Editing a nanobody against Paracoccus YycF

The target, transcriptional regulatory protein YycF from Paracoccus: MLDILMIEDEPNIAEAVRFILSREGWQVALHGDGLGGIEAIRGAKPRLVILDVMLPHRSGTEILAELRGDHDPSLAATPVLMLTARGQAGLEMPQADAVLAKPFANNDLRAMVRRMLV

The starting nanobody: QVQLQESGGGLVQPGGSLRLSCAASGRTSSSYIMGWFRQAPGKGREFVASILWSLGVADYTDSVKGRFTISRDNAKNTMYLQMNNLKPEDTATYYCAREDFLNGGDLNLNAPHWGQGTQVTVSS

The site is helical, formed by target Asn12, Glu15, Ala16, Arg18, Phe19, Ser22 and Arg23 together with Asn106, Asn107 and Arg110. It offers an aromatic ring among charged and polar side chains, and the nanobody surrounds that ring with residues from all three CDR loops. All structures and binding effects here are model predictions, and experiments might show otherwise.

Numbering is sequential along each chain. Each step edits the parent sequence, meaning the best nanobody so far.

Step 1 puts tyrosine in place of Leu52, serine in place of Asp59 and tyrosine in place of Asp106. The modelled interface deteriorates sharply. In the parent, Leu52 rests against target Glu15 and Phe19, Asp106 against target Ser22, and Asp59 forms salt bridges with target Arg23 and Arg110. The variant has no reliable pose, so its contacts are unknown, but a neutral serine cannot keep those charge pairs.

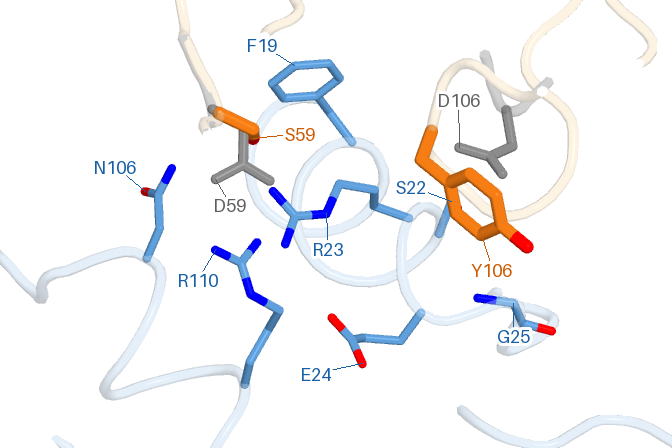
Serine at 59 and tyrosine at 106 overlaid on the parent pose near target Ser22, Arg23 and Arg110, with old side chains gray, new ones orange and target residues blue. Only one of the repeated predictions is pictured each time, with dashes for its possible hydrogen bonds; only those that persist from model to model count as bonds in the text.

Step 2, methionine in place of Ser54 and tyrosine in place of Phe101, is predicted to weaken binding greatly. Ser54 only grazes target Glu15, whereas Phe101 in CDR3 lies against target Glu15, Arg18 and Phe19. An added hydroxyl may be hard to accommodate there, although the methionine could also be responsible.

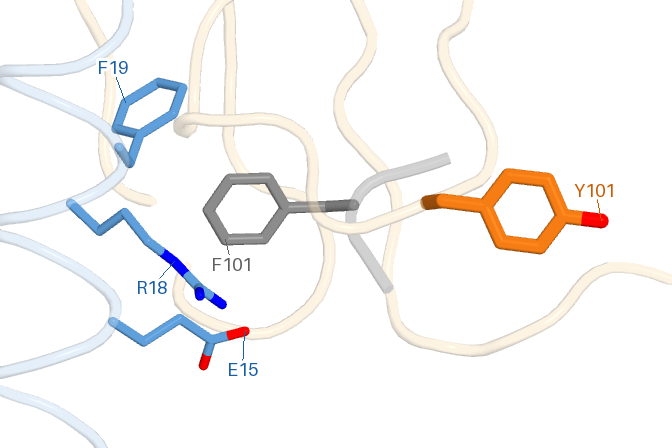
Tyrosine at 101 on the parent pose, with target Glu15, Arg18 and Phe19.

Step 3 places tryptophan at both Asp59 and Asn103, and is predicted to be strongly deleterious. Asn103 hardly reaches target Arg18. Asp59 in CDR2 has more to lose, with a hydrogen bond to target Asn106 as well as its salt bridges, and a bulky, uncharged indole seems a poor substitute.

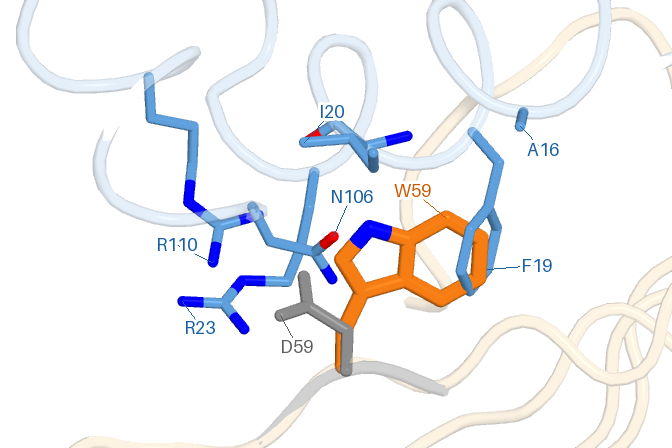
Tryptophan at 59 on the parent pose, with target Arg23, Asn106 and Arg110.

Step 4 introduces lysine in place of Ile33, tyrosine in place of Asp59 and leucine in place of Phe101. The modelled interface deteriorates severely. All three original residues touch target Phe19. The edits bring a charge toward that ring, reshape its nonpolar surroundings and remove the acid, any of which might explain why no dependable pose emerges.

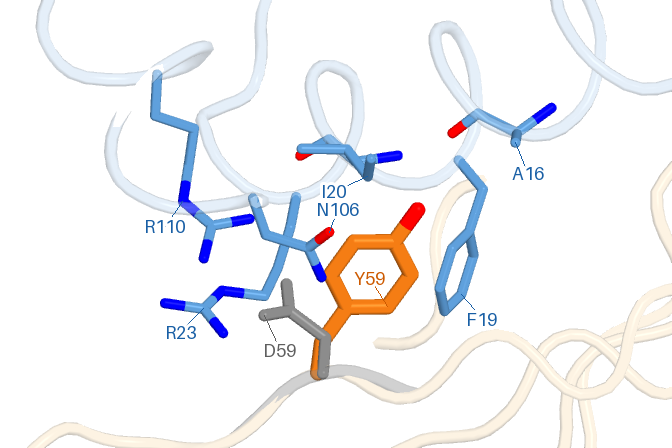
Tyrosine at 59 on the parent pose, with target Phe19, Arg23 and Arg110.

In step 5, valine in place of Leu52 and asparagine in place of Ser54 are predicted to weaken binding substantially. Both CDR2 positions lie near target Glu15, and Leu52 also meets target Phe19. Valine remains hydrophobic but is shorter and branches closer to the backbone, so it may fall short of the ring. Its effect cannot be separated from the asparagine's.

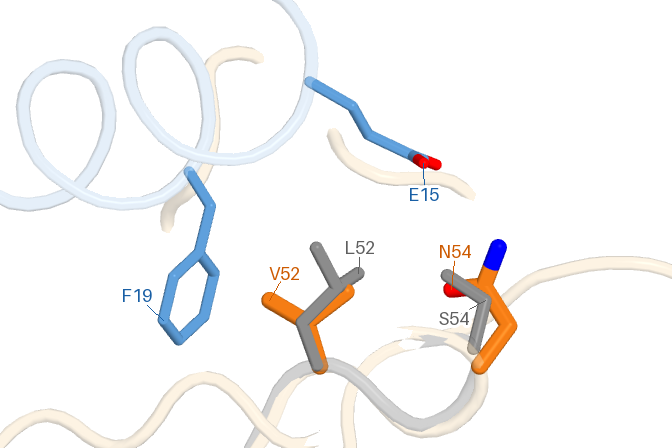
Valine at 52 and asparagine at 54 on the parent pose, with target Glu15 and Phe19.

Step 6 tries arginine in place of Ser54, methionine in place of Leu55 and leucine in place of Val57. The combination is predicted to be highly deleterious. Leu55 ordinarily leans on target Asn12 and Glu15, and Val57 on target Phe19. Arginine could in principle pair with the glutamate, but the complex is too uncertain to show this. Perhaps the loop fits too closely to accept the new shapes.

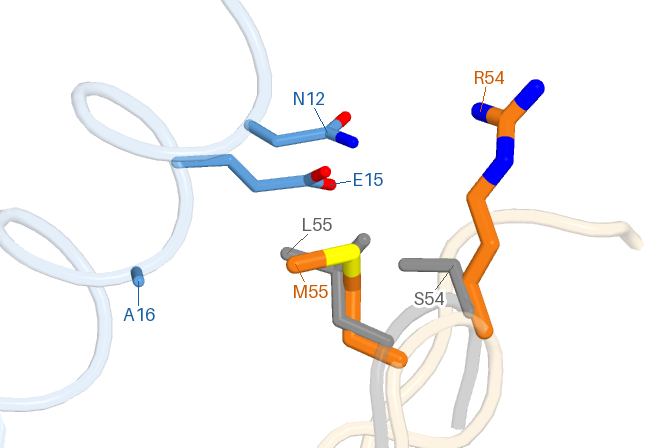
Arginine at 54 and methionine at 55 on the parent pose, with target Asn12, Glu15 and Ala16.

Step 7 edits CDR3, with serine in place of Gly104, glycine in place of Asp106 and threonine in place of Asn108. The modelled interface deteriorates greatly, and the starting design remains the parent sequence. Gly104 skims target Arg18 and Ser22, Asp106 meets that same serine, and Asn108 makes no lasting contact. These modest contacts do not explain so large a loss; altered loop shape is one possibility.

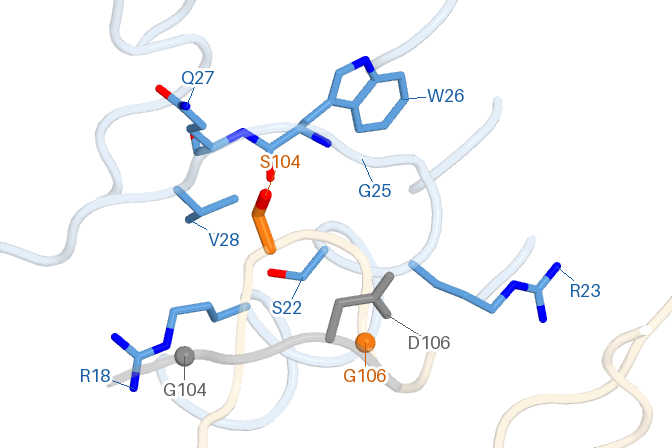
Serine at 104 and glycine at 106 on the parent pose, with target Arg18, Ser22 and Arg23.

Step 8 puts threonine in place of Ser50 and glycine in place of Asp106. The modelled interface improves, and both edits enter the parent sequence. Thr50 in CDR2 touches target Phe19 as serine did, while Asp59 loses its contact with the ring. Gly106 retains only a faint contact with target Ser22. The gain might come from the added methyl group or from a freer, less charged CDR3, but the contacts do not settle it. Glycine at 106 is evidently tolerated in this setting, which casts suspicion on its companions in step 7.

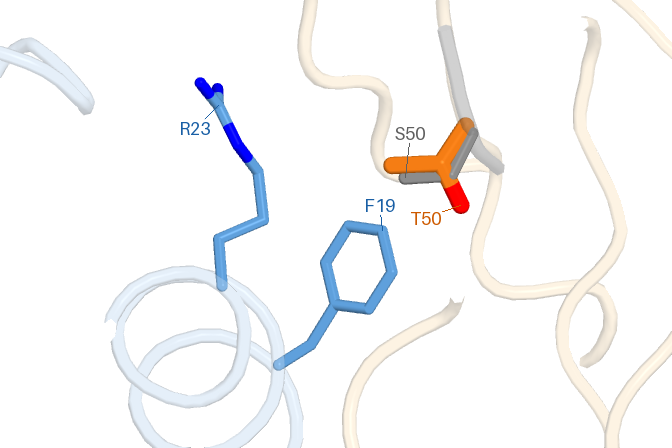
Threonine in place of Ser50, with target Phe19 and Arg23.

Step 9 brings asparagine in place of Ser31, serine in place of Thr50 and glutamate in place of Leu102. Together they are predicted to strengthen binding, and all are carried forward. Ser31 in CDR1 scarcely reaches target Glu15, but the longer Asn31 forms a hydrogen bond with it. Ser50 still meets target Phe19, Asp59 regains its contact with that ring, and framework Asp62 gains a hydrogen bond to target Asn107. Glu102, like the leucine, only brushes target Arg18, though its charge may suit that neighbor. The new hydrogen bonds are a plausible source of the gain, with no single edit isolated.

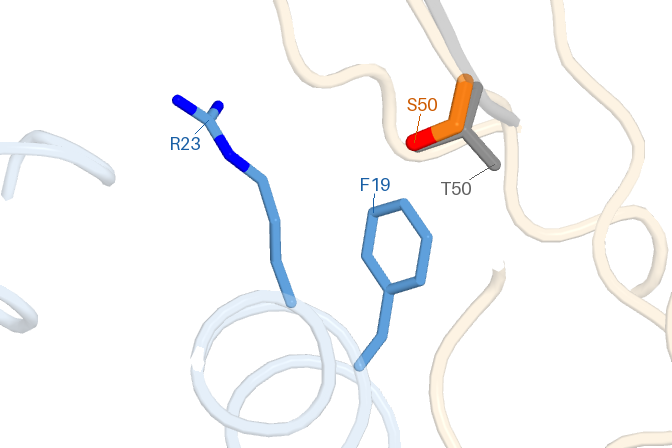
Serine in place of Thr50, with target Phe19 and Arg23.

Step 10 combines tryptophan in place of Leu52, proline in place of Ala58 and glutamate in place of Gly105, and is predicted to be severely deleterious against the new parent. Ala58 makes a backbone hydrogen bond to target Asn106, which proline could disturb because it restricts the backbone and lacks an amide hydrogen. Tryptophan may also crowd target Phe19, and glutamate adds bulk and charge near target Ser22.

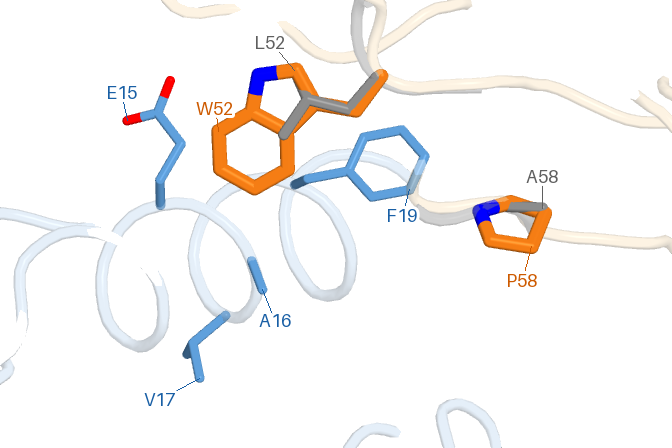
Tryptophan at 52 and proline at 58 on the parent pose, with target Glu15, Ala16 and Phe19.

With arginine in place of Leu52 and alanine in place of Gly104 in step 11, the modelled interface deteriorates sharply. Although target Glu15 is close to position 52, a long, charged side chain probably replaces leucine's contact with target Phe19 poorly. Alanine may separately restrict CDR3 near target Arg18 and Ser22, as serine may do in step 7.

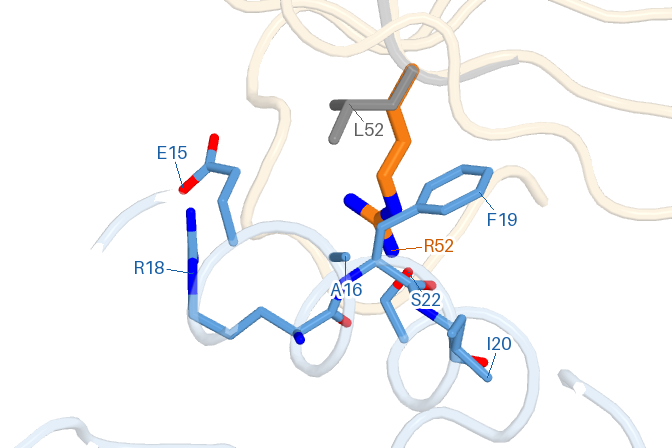
Arginine at 52 on the parent pose, with target Glu15, Arg18 and Phe19.

Step 12, phenylalanine in place of Leu52 and alanine in place of Asp59, is predicted to weaken binding greatly. A new ring might stack with target Phe19, but no trustworthy pose supports that. Alanine cannot pair with target Arg23 or Arg110, a loss that could mask any effect of the ring.

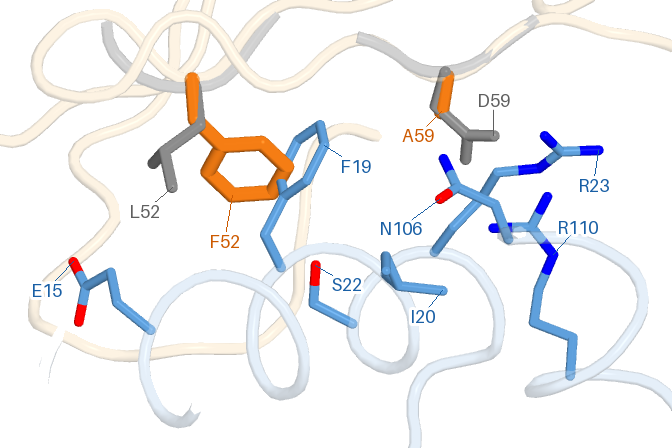
Phenylalanine at 52 and alanine at 59 on the parent pose, with target Phe19, Arg23 and Arg110.

Step 13 uses isoleucine in place of Leu52 and leucine in place of Phe101. The pair is predicted to be strongly deleterious. In this parent, Phe101 lies against target Arg18 and Phe19 and makes a backbone hydrogen bond to the arginine, while Leu52 adjoins the same target ring. Both edits preserve hydrophobicity, suggesting that shape matters at one or both positions.

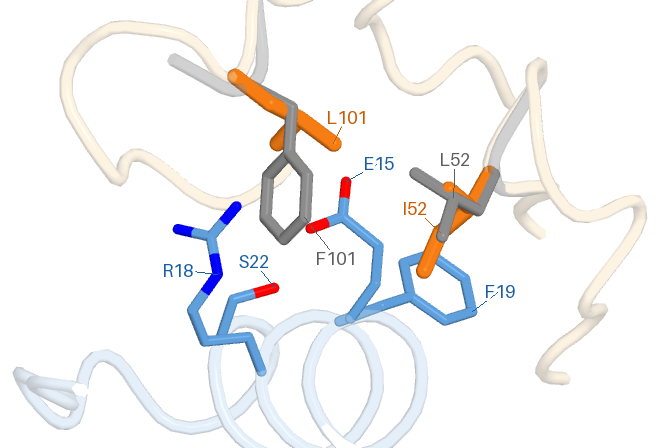
Isoleucine at 52 and leucine at 101 on the parent pose, with target Glu15, Arg18 and Phe19.

Step 14 puts threonine in place of Ile33 and asparagine in place of Asp59, and the modelled interface deteriorates severely. Asparagine keeps roughly the shape of aspartate without the charge that suits target Arg23 and Arg110. This points toward a need for the acid, although the smaller, more polar threonine may also cover target Phe19 less well.

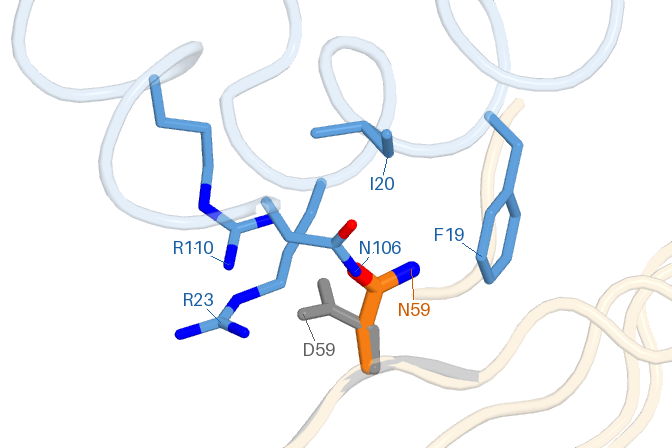
Asparagine at 59 on the parent pose, with target Arg23, Asn106 and Arg110.

In step 15, aspartate in place of Asn31, asparagine in place of Ser50 and aspartate in place of Gly106 are predicted to weaken binding substantially. An acid at 31 could repel target Glu15, the hydrogen-bond partner of Asn31. Asparagine at 50 may fit beside target Phe19 less easily than serine or threonine, and Asp106 restores the side chain removed near target Ser22 in step 8.

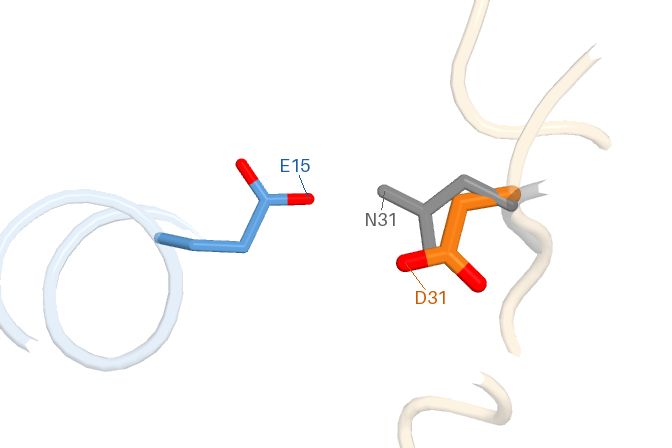
Aspartate at 31 on the parent pose, with target Glu15.

Step 16 introduces histidine in place of Leu52 and aspartate in place of Leu55. It is predicted to be highly deleterious. Between them, the leucines cover target Asn12, Glu15 and Phe19. Polar replacements likely erode that cover, and Asp55 would bring another negative charge close to the glutamate.

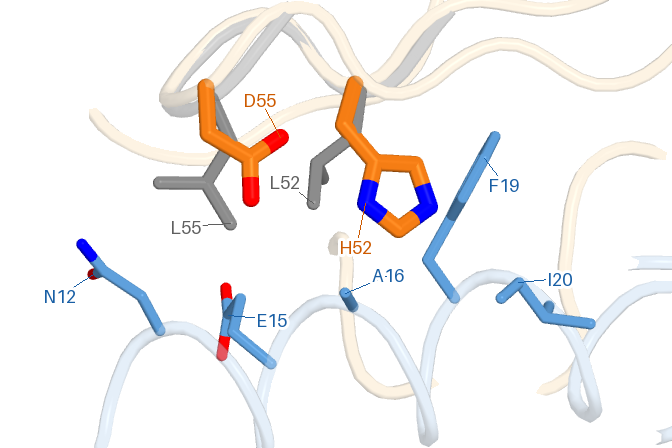
Histidine at 52 and aspartate at 55 on the parent pose, with target Asn12, Glu15 and Phe19.

The best design is the parent sequence from step 9: QVQLQESGGGLVQPGGSLRLSCAASGRTSSNYIMGWFRQAPGKGREFVASILWSLGVADYTDSVKGRFTISRDNAKNTMYLQMNNLKPEDTATYYCAREDFENGGGLNLNAPHWGQGTQVTVSS

It differs from the start by asparagine in place of Ser31, glutamate in place of Leu102 and glycine in place of Asp106. Its modelled interface is much improved and is predicted with confidence.

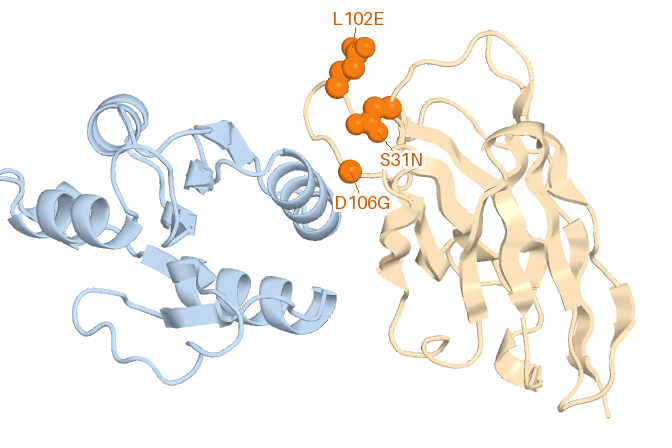
The whole final complex, with the target pale blue, the binder pale orange and side chains that differ from the start as orange spheres.

The predictions favor a binder that encloses target Phe19 with nonpolar Ile33, Leu52, Val57 and Phe101, plus a small serine or threonine at 50, while Leu55 covers target Asn12 and Glu15. They favor aspartate at 59 to engage target Arg23, Arg110 and Asn106. Support comes from framework Phe47 against target Arg23, and from backbone hydrogen bonds linking Ala58 to target Asn106 and Tyr60 to target Arg23. At the edges, the favored design bonds Asn31 to target Glu15 and Asp62 to target Asn107, and carries Glu102 and Gly106, whose separate contributions are unresolved.

The predictions disfavor removing the charge at 59, reshaping Leu52 or Phe101, replacing Gly104, making position 33 polar and placing acids near target Glu15. Each of these is tried only alongside other edits, so the warnings are best supported at Leu52 and Asp59, where chemically varied replacements all accompany large predicted losses.